Student: The target is AclJ from Actinomycetes, with this sequence: MSPMMYLPDEEDPDTIYVFASKAGAPTNPDWYYNLVTAGEAEIERGTEQYAVTVGEVTGEERDLLFAEQARRYPGFADYAEKTAGIRTIPVLALRRR

The starting antibody Fv is: VH: EVQLVESGGGLVQPGGSLRLSCAASGFDIEDYSIHWVRQAPGKGLEWVAEFIPFYDFIYYADSVKGRFTISADTSKNTAYLQMNSLRAEDTAVYYCARLYREIIGFSGEPNSDYWGQGTLVTVSS VL: DIQMTQSPSSLSASVGDRVTITCRASQSISNDLAWYQQKPGKAPKLLIYSASSLESGVPSRFSGSRSGTDFTLTISSLQPEDFATYYCQQNYNAIITFGQGTKVEIK

How does it sit on the target?

Tutor: Every structure and outcome here reflects a computational prediction, not a laboratory measurement. With each chain numbered sequentially, heavy-chain CDR-H3 makes backbone hydrogen bonds to the target's N-terminal loop at Met4 and Tyr6, and to a strand at Glu44. CDR-H2 covers target Met5 and the helical residues Phe76 and Tyr79. The light chain gathers around target Arg72.

Student: What happens with light-chain Tyr92 to Arg?

Tutor: This CDR-L3 tyrosine hydrogen-bonds to target Glu68 and Arg71 and rests against Arg72. The design ranks about level with the start, which remains our template, the best design so far. Arginine forms salt bridges with target Glu10 and Glu68 but sits near the positive Arg71 and Arg72, so attraction and repulsion may cancel.

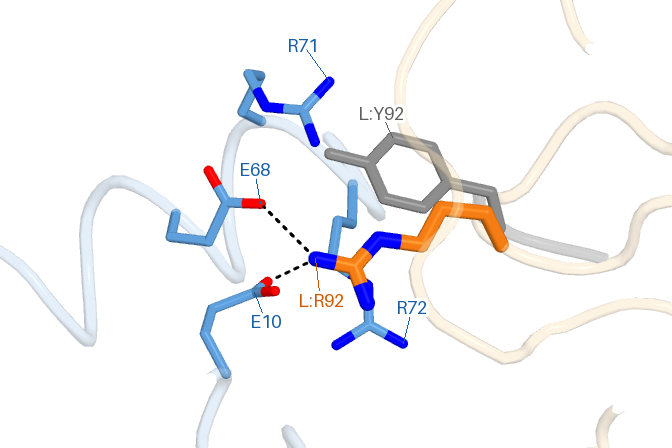
Light-chain Tyr92 (gray) to Arg (orange), with target Glu10, Glu68, Arg71 and Arg72 in blue. Only one of the repeated predictions is pictured each time, with dashes for its possible hydrogen bonds; the text goes by what most predictions agree on, which may be fewer bonds.

Student: And heavy-chain Ile52 to Leu with Tyr55 to Arg?

Tutor: Both CDR-H2 residues touch target Met5, and the tyrosine also bonds to its backbone and contacts Phe76 and Tyr79. The design is predicted to bind far worse. Leucine still reaches Met5, while arginine keeps only Tyr79. A positive charge may suit this greasy patch poorly, though neither mutation is tested alone.

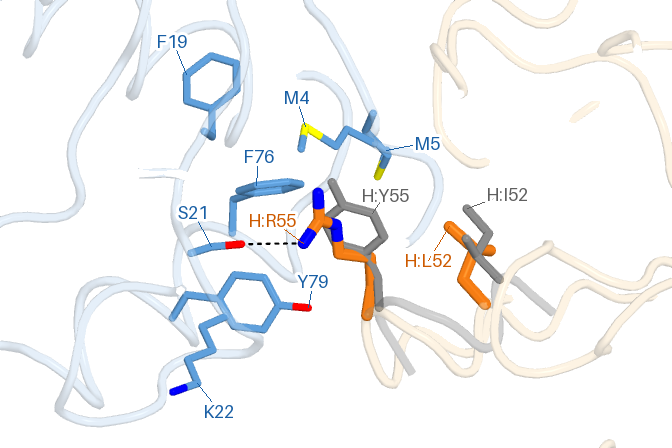
Heavy-chain Ile52 to Leu and Tyr55 to Arg, near target Met5, Phe76 and Tyr79.

Student: What about heavy-chain Tyr55 to Glu?

Tutor: This removes the same ring from target Met5, Phe76 and Tyr79. The predicted effect is positive, and the design becomes the template. Glutamate still touches Met5 and adds a side-chain hydrogen bond to Tyr79, while heavy-chain Phe54 gains contact with target Met4 and Met5. The smaller, polar residue may let the loop settle more snugly.

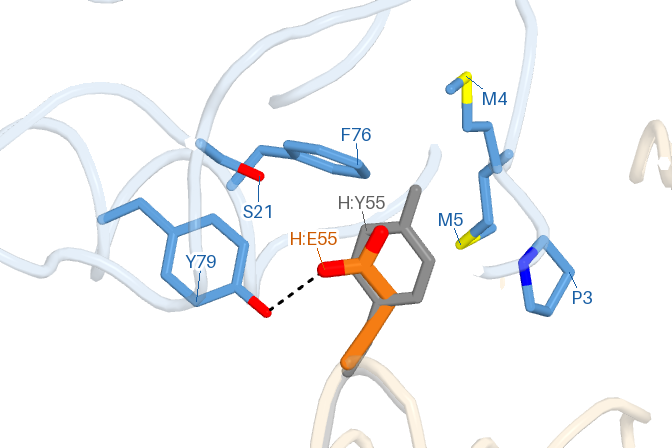
Heavy-chain Tyr55 to Glu, with target Met4, Met5, Phe76 and Tyr79.

Student: How does heavy-chain Tyr59 to Gln fare?

Tutor: The tyrosine lies against target Pro74 and bonds to the backbone of Gly75. Replacing it is predicted to be harmless, but the template stays. Glutamine only grazes Pro74, which suggests those contacts contribute little.

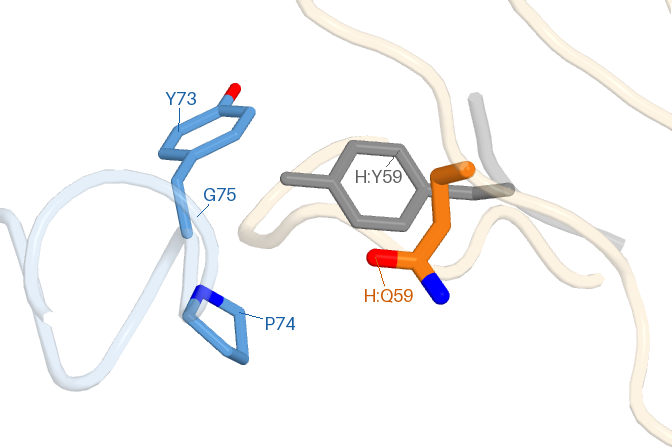
Heavy-chain Tyr59 to Gln, beside target Pro74 and Gly75.

Student: What does light-chain Asn93 to Ile do?

Tutor: The asparagine leans on target Arg72. The ranking hardly moves, so asparagine stays. Isoleucine makes the same contact and adds nothing.

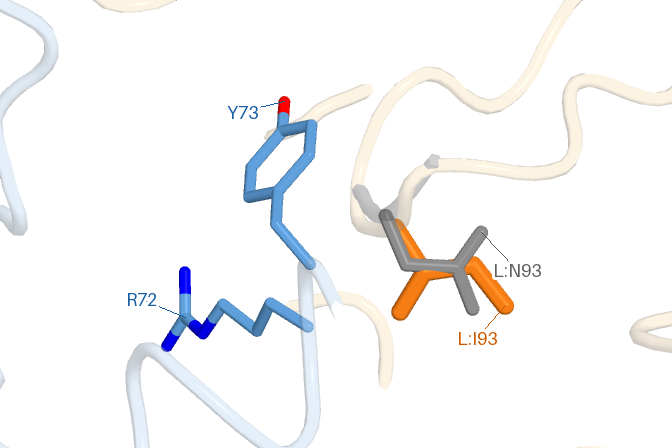
Light-chain Asn93 to Ile, with target Arg72 and Tyr73.

Student: Suppose heavy-chain Glu55 to Val comes with Gly105 to Lys.

Tutor: The glutamate contacts target Met5 and Tyr79, and the CDR-H3 glycine pairs backbones with target Glu44. This design is expected to be a much weaker binder. Valine cannot make the side-chain bond to Tyr79, lysine meets target Pro3, and heavy-chain Ser107 loses its bond to Glu44. Either mutation could be responsible.

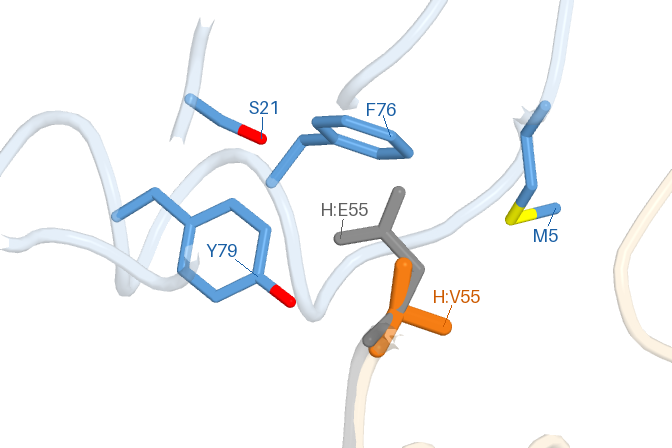
Heavy-chain Glu55 to Val, near target Met5, Ser21 and Tyr79.

Student: And heavy-chain Asp31 to Gln?

Tutor: This CDR-H1 residue rests on target Pro3. The predicted effect is neutral, and the template is unchanged. Glutamine rests there too, so the charge seems unnecessary.

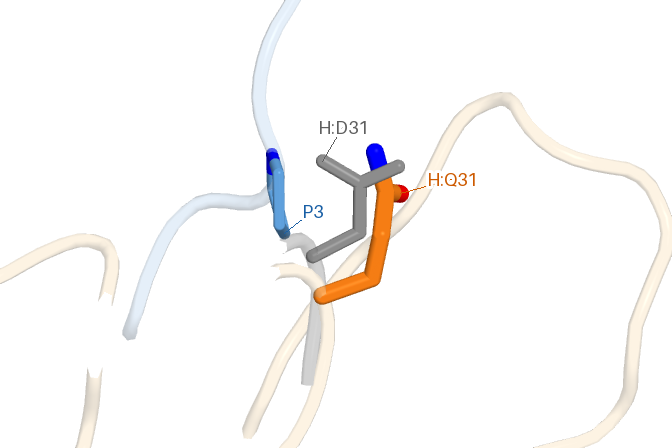
Heavy-chain Asp31 to Gln, beside target Pro3.

Student: What about heavy-chain Ser107 to Ile?

Tutor: The serine's backbone hydrogen-bonds to target Glu44. The mutation is predicted to be harmful. Isoleucine scarcely reaches Glu44, and neighboring heavy-chain Phe106 loses contact with target Met4 and Ile43. A bulky, branched side chain probably distorts this part of CDR-H3.

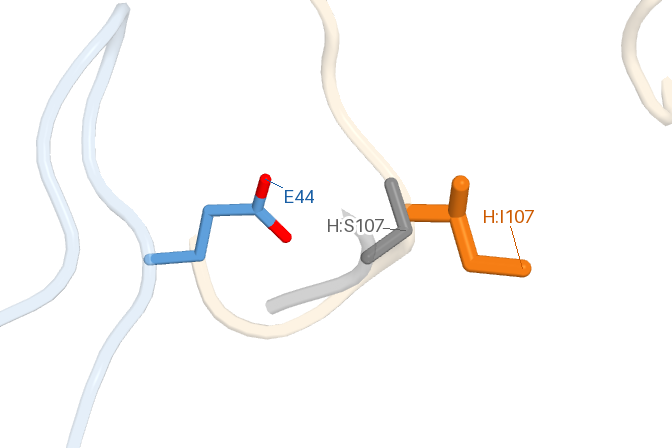
Heavy-chain Ser107 to Ile near target Glu44, with the old binder overlaid on the new pose.

Student: What comes of light-chain Asn93 to Gln?

Tutor: This lengthens the amide side chain that lies against target Arg72. The design is predicted to bind about as well as the template, which stays. Glutamine touches Arg72 just as asparagine and isoleucine do, so this contact appears undemanding about chemistry.

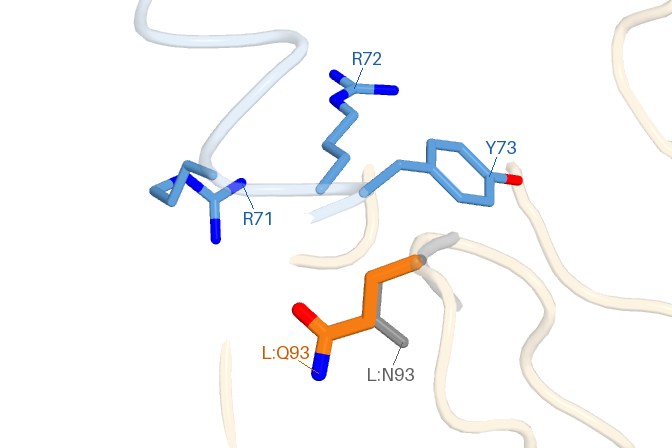
Light-chain Asn93 to Gln, with target Arg71, Arg72 and Tyr73.

Student: How about heavy-chain Gly105 to His with Asn111 to Ser?

Tutor: Both make backbone bonds, the glycine to target Glu44 and the asparagine to target Gly46. The design ranks higher, and both mutations join the template. Histidine keeps the backbone bond, the new serine has no stable target contact, and heavy-chain Ser107 adds a side-chain bond to Glu44. That extra bond may explain the gain, but neither mutation can be credited separately.

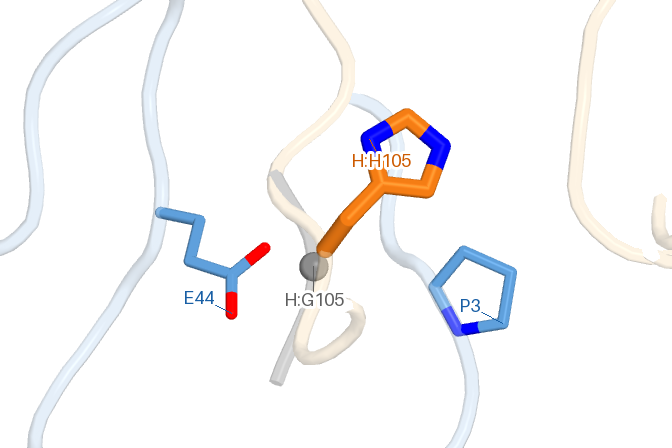
Heavy-chain Gly105 to His, with target Pro3 and Glu44.

Student: What happens with heavy-chain Phe106 to Ile plus light-chain Ser30 to Arg?

Tutor: In this template the phenylalanine covers target Met1, Ser2 and Met4, while the serine makes no lasting contact. The predicted effect is negative. Isoleucine pairs backbones with Ser2 and touches target Met4 and Leu35, and arginine forms salt bridges with target Glu10 and Glu68. However, heavy-chain Ser107 loses its bonds to target Glu44, and light-chain Asp32 loses its salt bridge to target Arg72. Those losses may outweigh the gains.

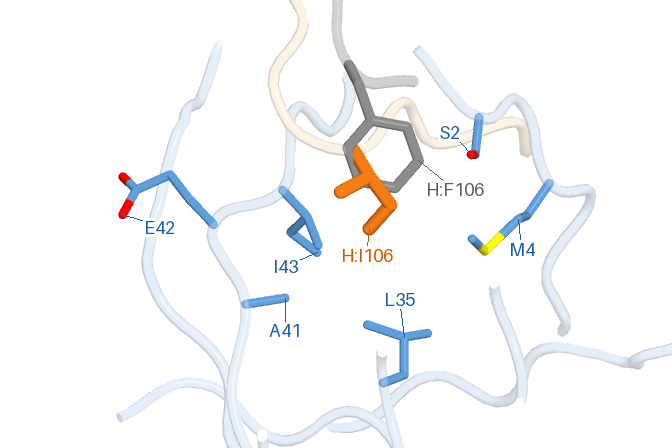
Heavy-chain Phe106 to Ile near target Ser2, Met4 and Leu35, with the old binder overlaid on the new pose.

Student: And heavy-chain Phe106 to Ile with light-chain Asn93 to Ile?

Tutor: The ring lies on the target's N-terminus, and the asparagine on target Arg72. This design ranks lower than the template. The light-chain isoleucine keeps the Arg72 contact, the heavy-chain one again reaches target Leu35, and heavy-chain Ser107 again lets go of target Glu44. Since Asn93 to Ile is neutral on an earlier template, suspicion falls on the loss of the ring.

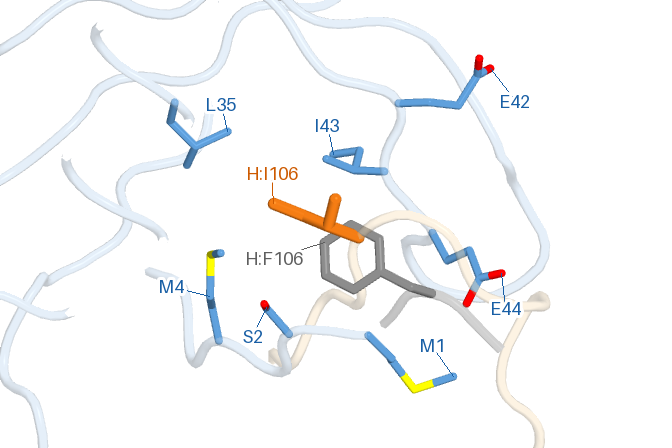
Heavy-chain Phe106 to Ile, with target Met1, Ser2, Met4, Leu35 and Glu44.

Student: Suppose heavy-chain His105 to Tyr accompanies Phe106 to Ile.

Tutor: The histidine pairs backbones with target Glu44, next to the ring on target Met1, Ser2 and Met4. The result is expected to be a weaker binder. Tyrosine preserves the backbone bond and adds contact with target Met1 and Pro3, but isoleucine sits as before, and the bonds from heavy-chain Ser107 to Glu44 disappear. A ring next door apparently cannot stand in for Phe106.

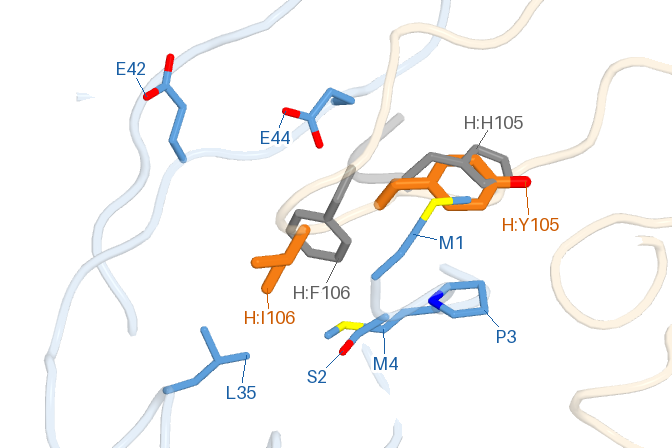
Heavy-chain His105 to Tyr and Phe106 to Ile, with target Met1, Pro3, Met4, Leu35 and Glu44.

Student: How does heavy-chain Asp31 to Gly fare with His105 to Met?

Tutor: The aspartate touches target Pro3, and the histidine's backbone bonds to target Glu44. The design ranks far lower. Glycine only brushes Pro3, which methionine now contacts while keeping the backbone bond, and heavy-chain Ser107 comes away from Glu44. The missing side chain at 31 could matter, as could a long, flexible one at 105, echoing the lysine design. The two effects cannot be separated.

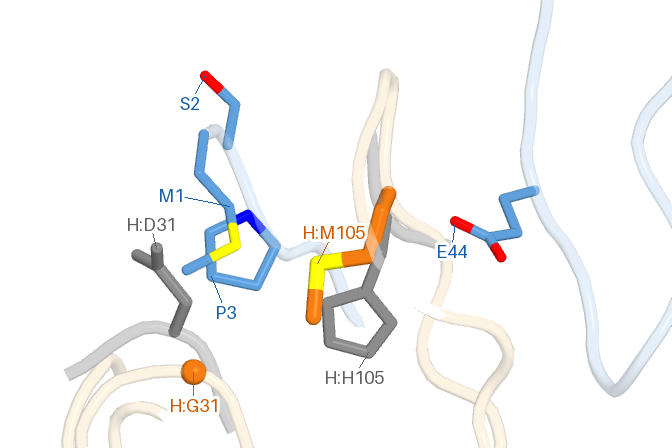
Heavy-chain Asp31 to Gly and His105 to Met, near target Pro3 and Glu44.

Student: What about light-chain Asn93 to Ile alone on this template?

Tutor: The asparagine still rests against target Arg72. The mutation is predicted to be harmless, though it is not carried forward. Isoleucine keeps that contact, which supports the view that it is a bystander in the earlier pair.

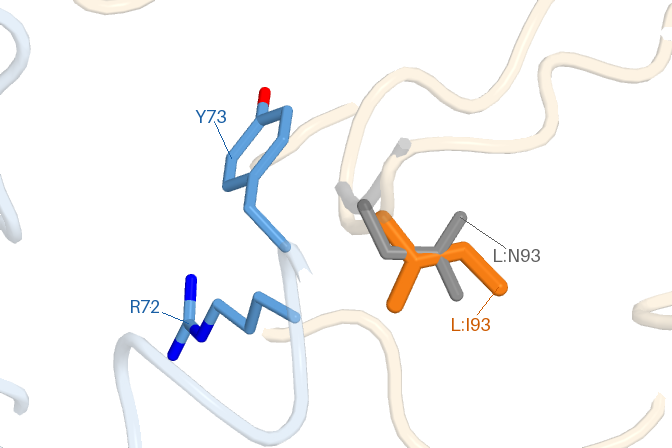
Light-chain Asn93 to Ile, beside target Arg72 and Tyr73.

Student: And heavy-chain His105 to Tyr by itself?

Tutor: Histidine's contact is its backbone bond to target Glu44. The design ranks about the same, so histidine stays. Tyrosine retains the bond and lies against target Pro3 and Glu44, and heavy-chain Ser107 keeps its hold. There seems to be room for either ring.

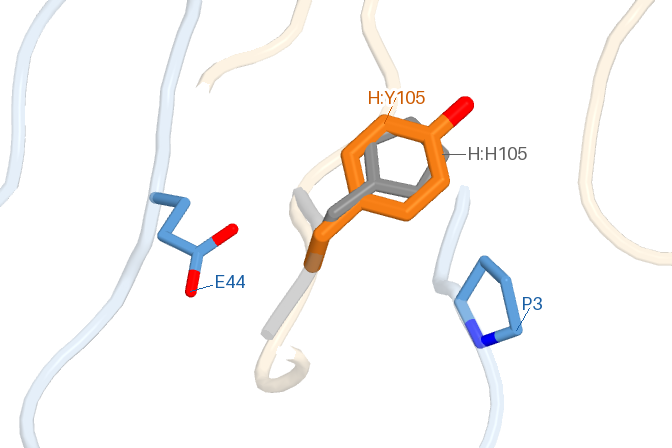
Heavy-chain His105 to Tyr, with target Pro3 and Glu44.

Student: What does heavy-chain Phe106 to Ile do on its own?

Tutor: It takes the ring off target Met1, Ser2 and Met4. The design is predicted to bind worse, so this mutation alone could account for the decline in its earlier pairings. Isoleucine gains the backbone bond to Ser2 and the contact with target Leu35, but it leaves Met1, and heavy-chain Ser107 loses its side-chain bond to target Glu44. The broad, flat ring probably both covers the N-terminus and helps position the neighboring serine.

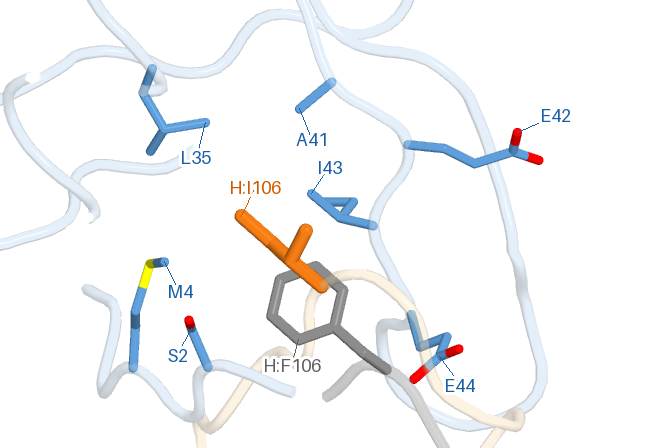
Heavy-chain Phe106 to Ile, with target Ser2, Met4, Leu35 and Glu44.

Student: Which design comes out best overall?

Tutor: The one carrying heavy-chain Tyr55 to Glu, Gly105 to His and Asn111 to Ser. It is predicted to bind far better than the start, and its interface is modelled with confidence. Its sequence is: VH: EVQLVESGGGLVQPGGSLRLSCAASGFDIEDYSIHWVRQAPGKGLEWVAEFIPFEDFIYYADSVKGRFTISADTSKNTAYLQMNSLRAEDTAVYYCARLYREIIHFSGEPSSDYWGQGTLVTVSS VL: DIQMTQSPSSLSASVGDRVTITCRASQSISNDLAWYQQKPGKAPKLLIYSASSLESGVPSRFSGSRSGTDFTLTISSLQPEDFATYYCQQNYNAIITFGQGTKVEIK

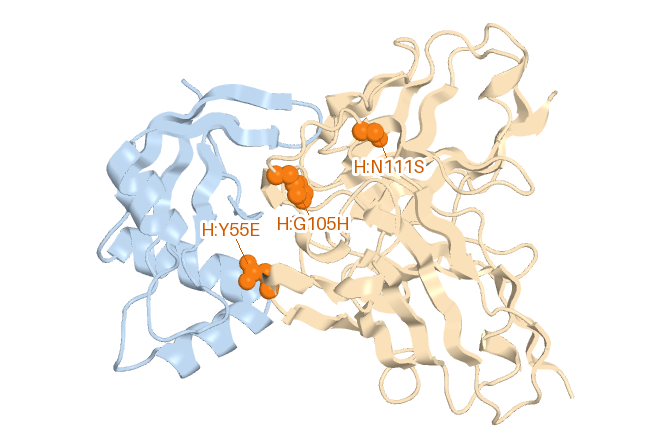
The final complex, with the target pale blue, the binder pale orange and the side chains that differ from the start as orange spheres.

Student: So what does this target want from a binder?

Tutor: The predictions favor a CDR-H3 whose backbone bonds to target Met4, Tyr6 and Glu44, with heavy-chain Ile104 tucked against target Met4, Tyr6 and Ile43. In that loop they prefer aromatic Phe106 and small, polar Ser107 over isoleucine, and accept histidine or tyrosine at 105. Designs that lose a bond between Ser107 and target Glu44 consistently rank lower.

In CDR-H2, the favored design surrounds target Met5 with hydrophobic heavy-chain Ile52, Phe54 and Phe57, while Glu55 hydrogen-bonds to target Tyr79. Light-chain Asp32, Tyr92 and Ala94 hold target Arg72. The single mutations tried at light-chain 92 and 93, and glutamine at heavy-chain 31 or 59, make little difference.

Besides isoleucine at heavy-chain 106 or 107, the predictions argue for caution with arginine or valine at 55, lysine or methionine at 105, leucine at 52 and glycine at 31, although each of those appears only alongside another mutation.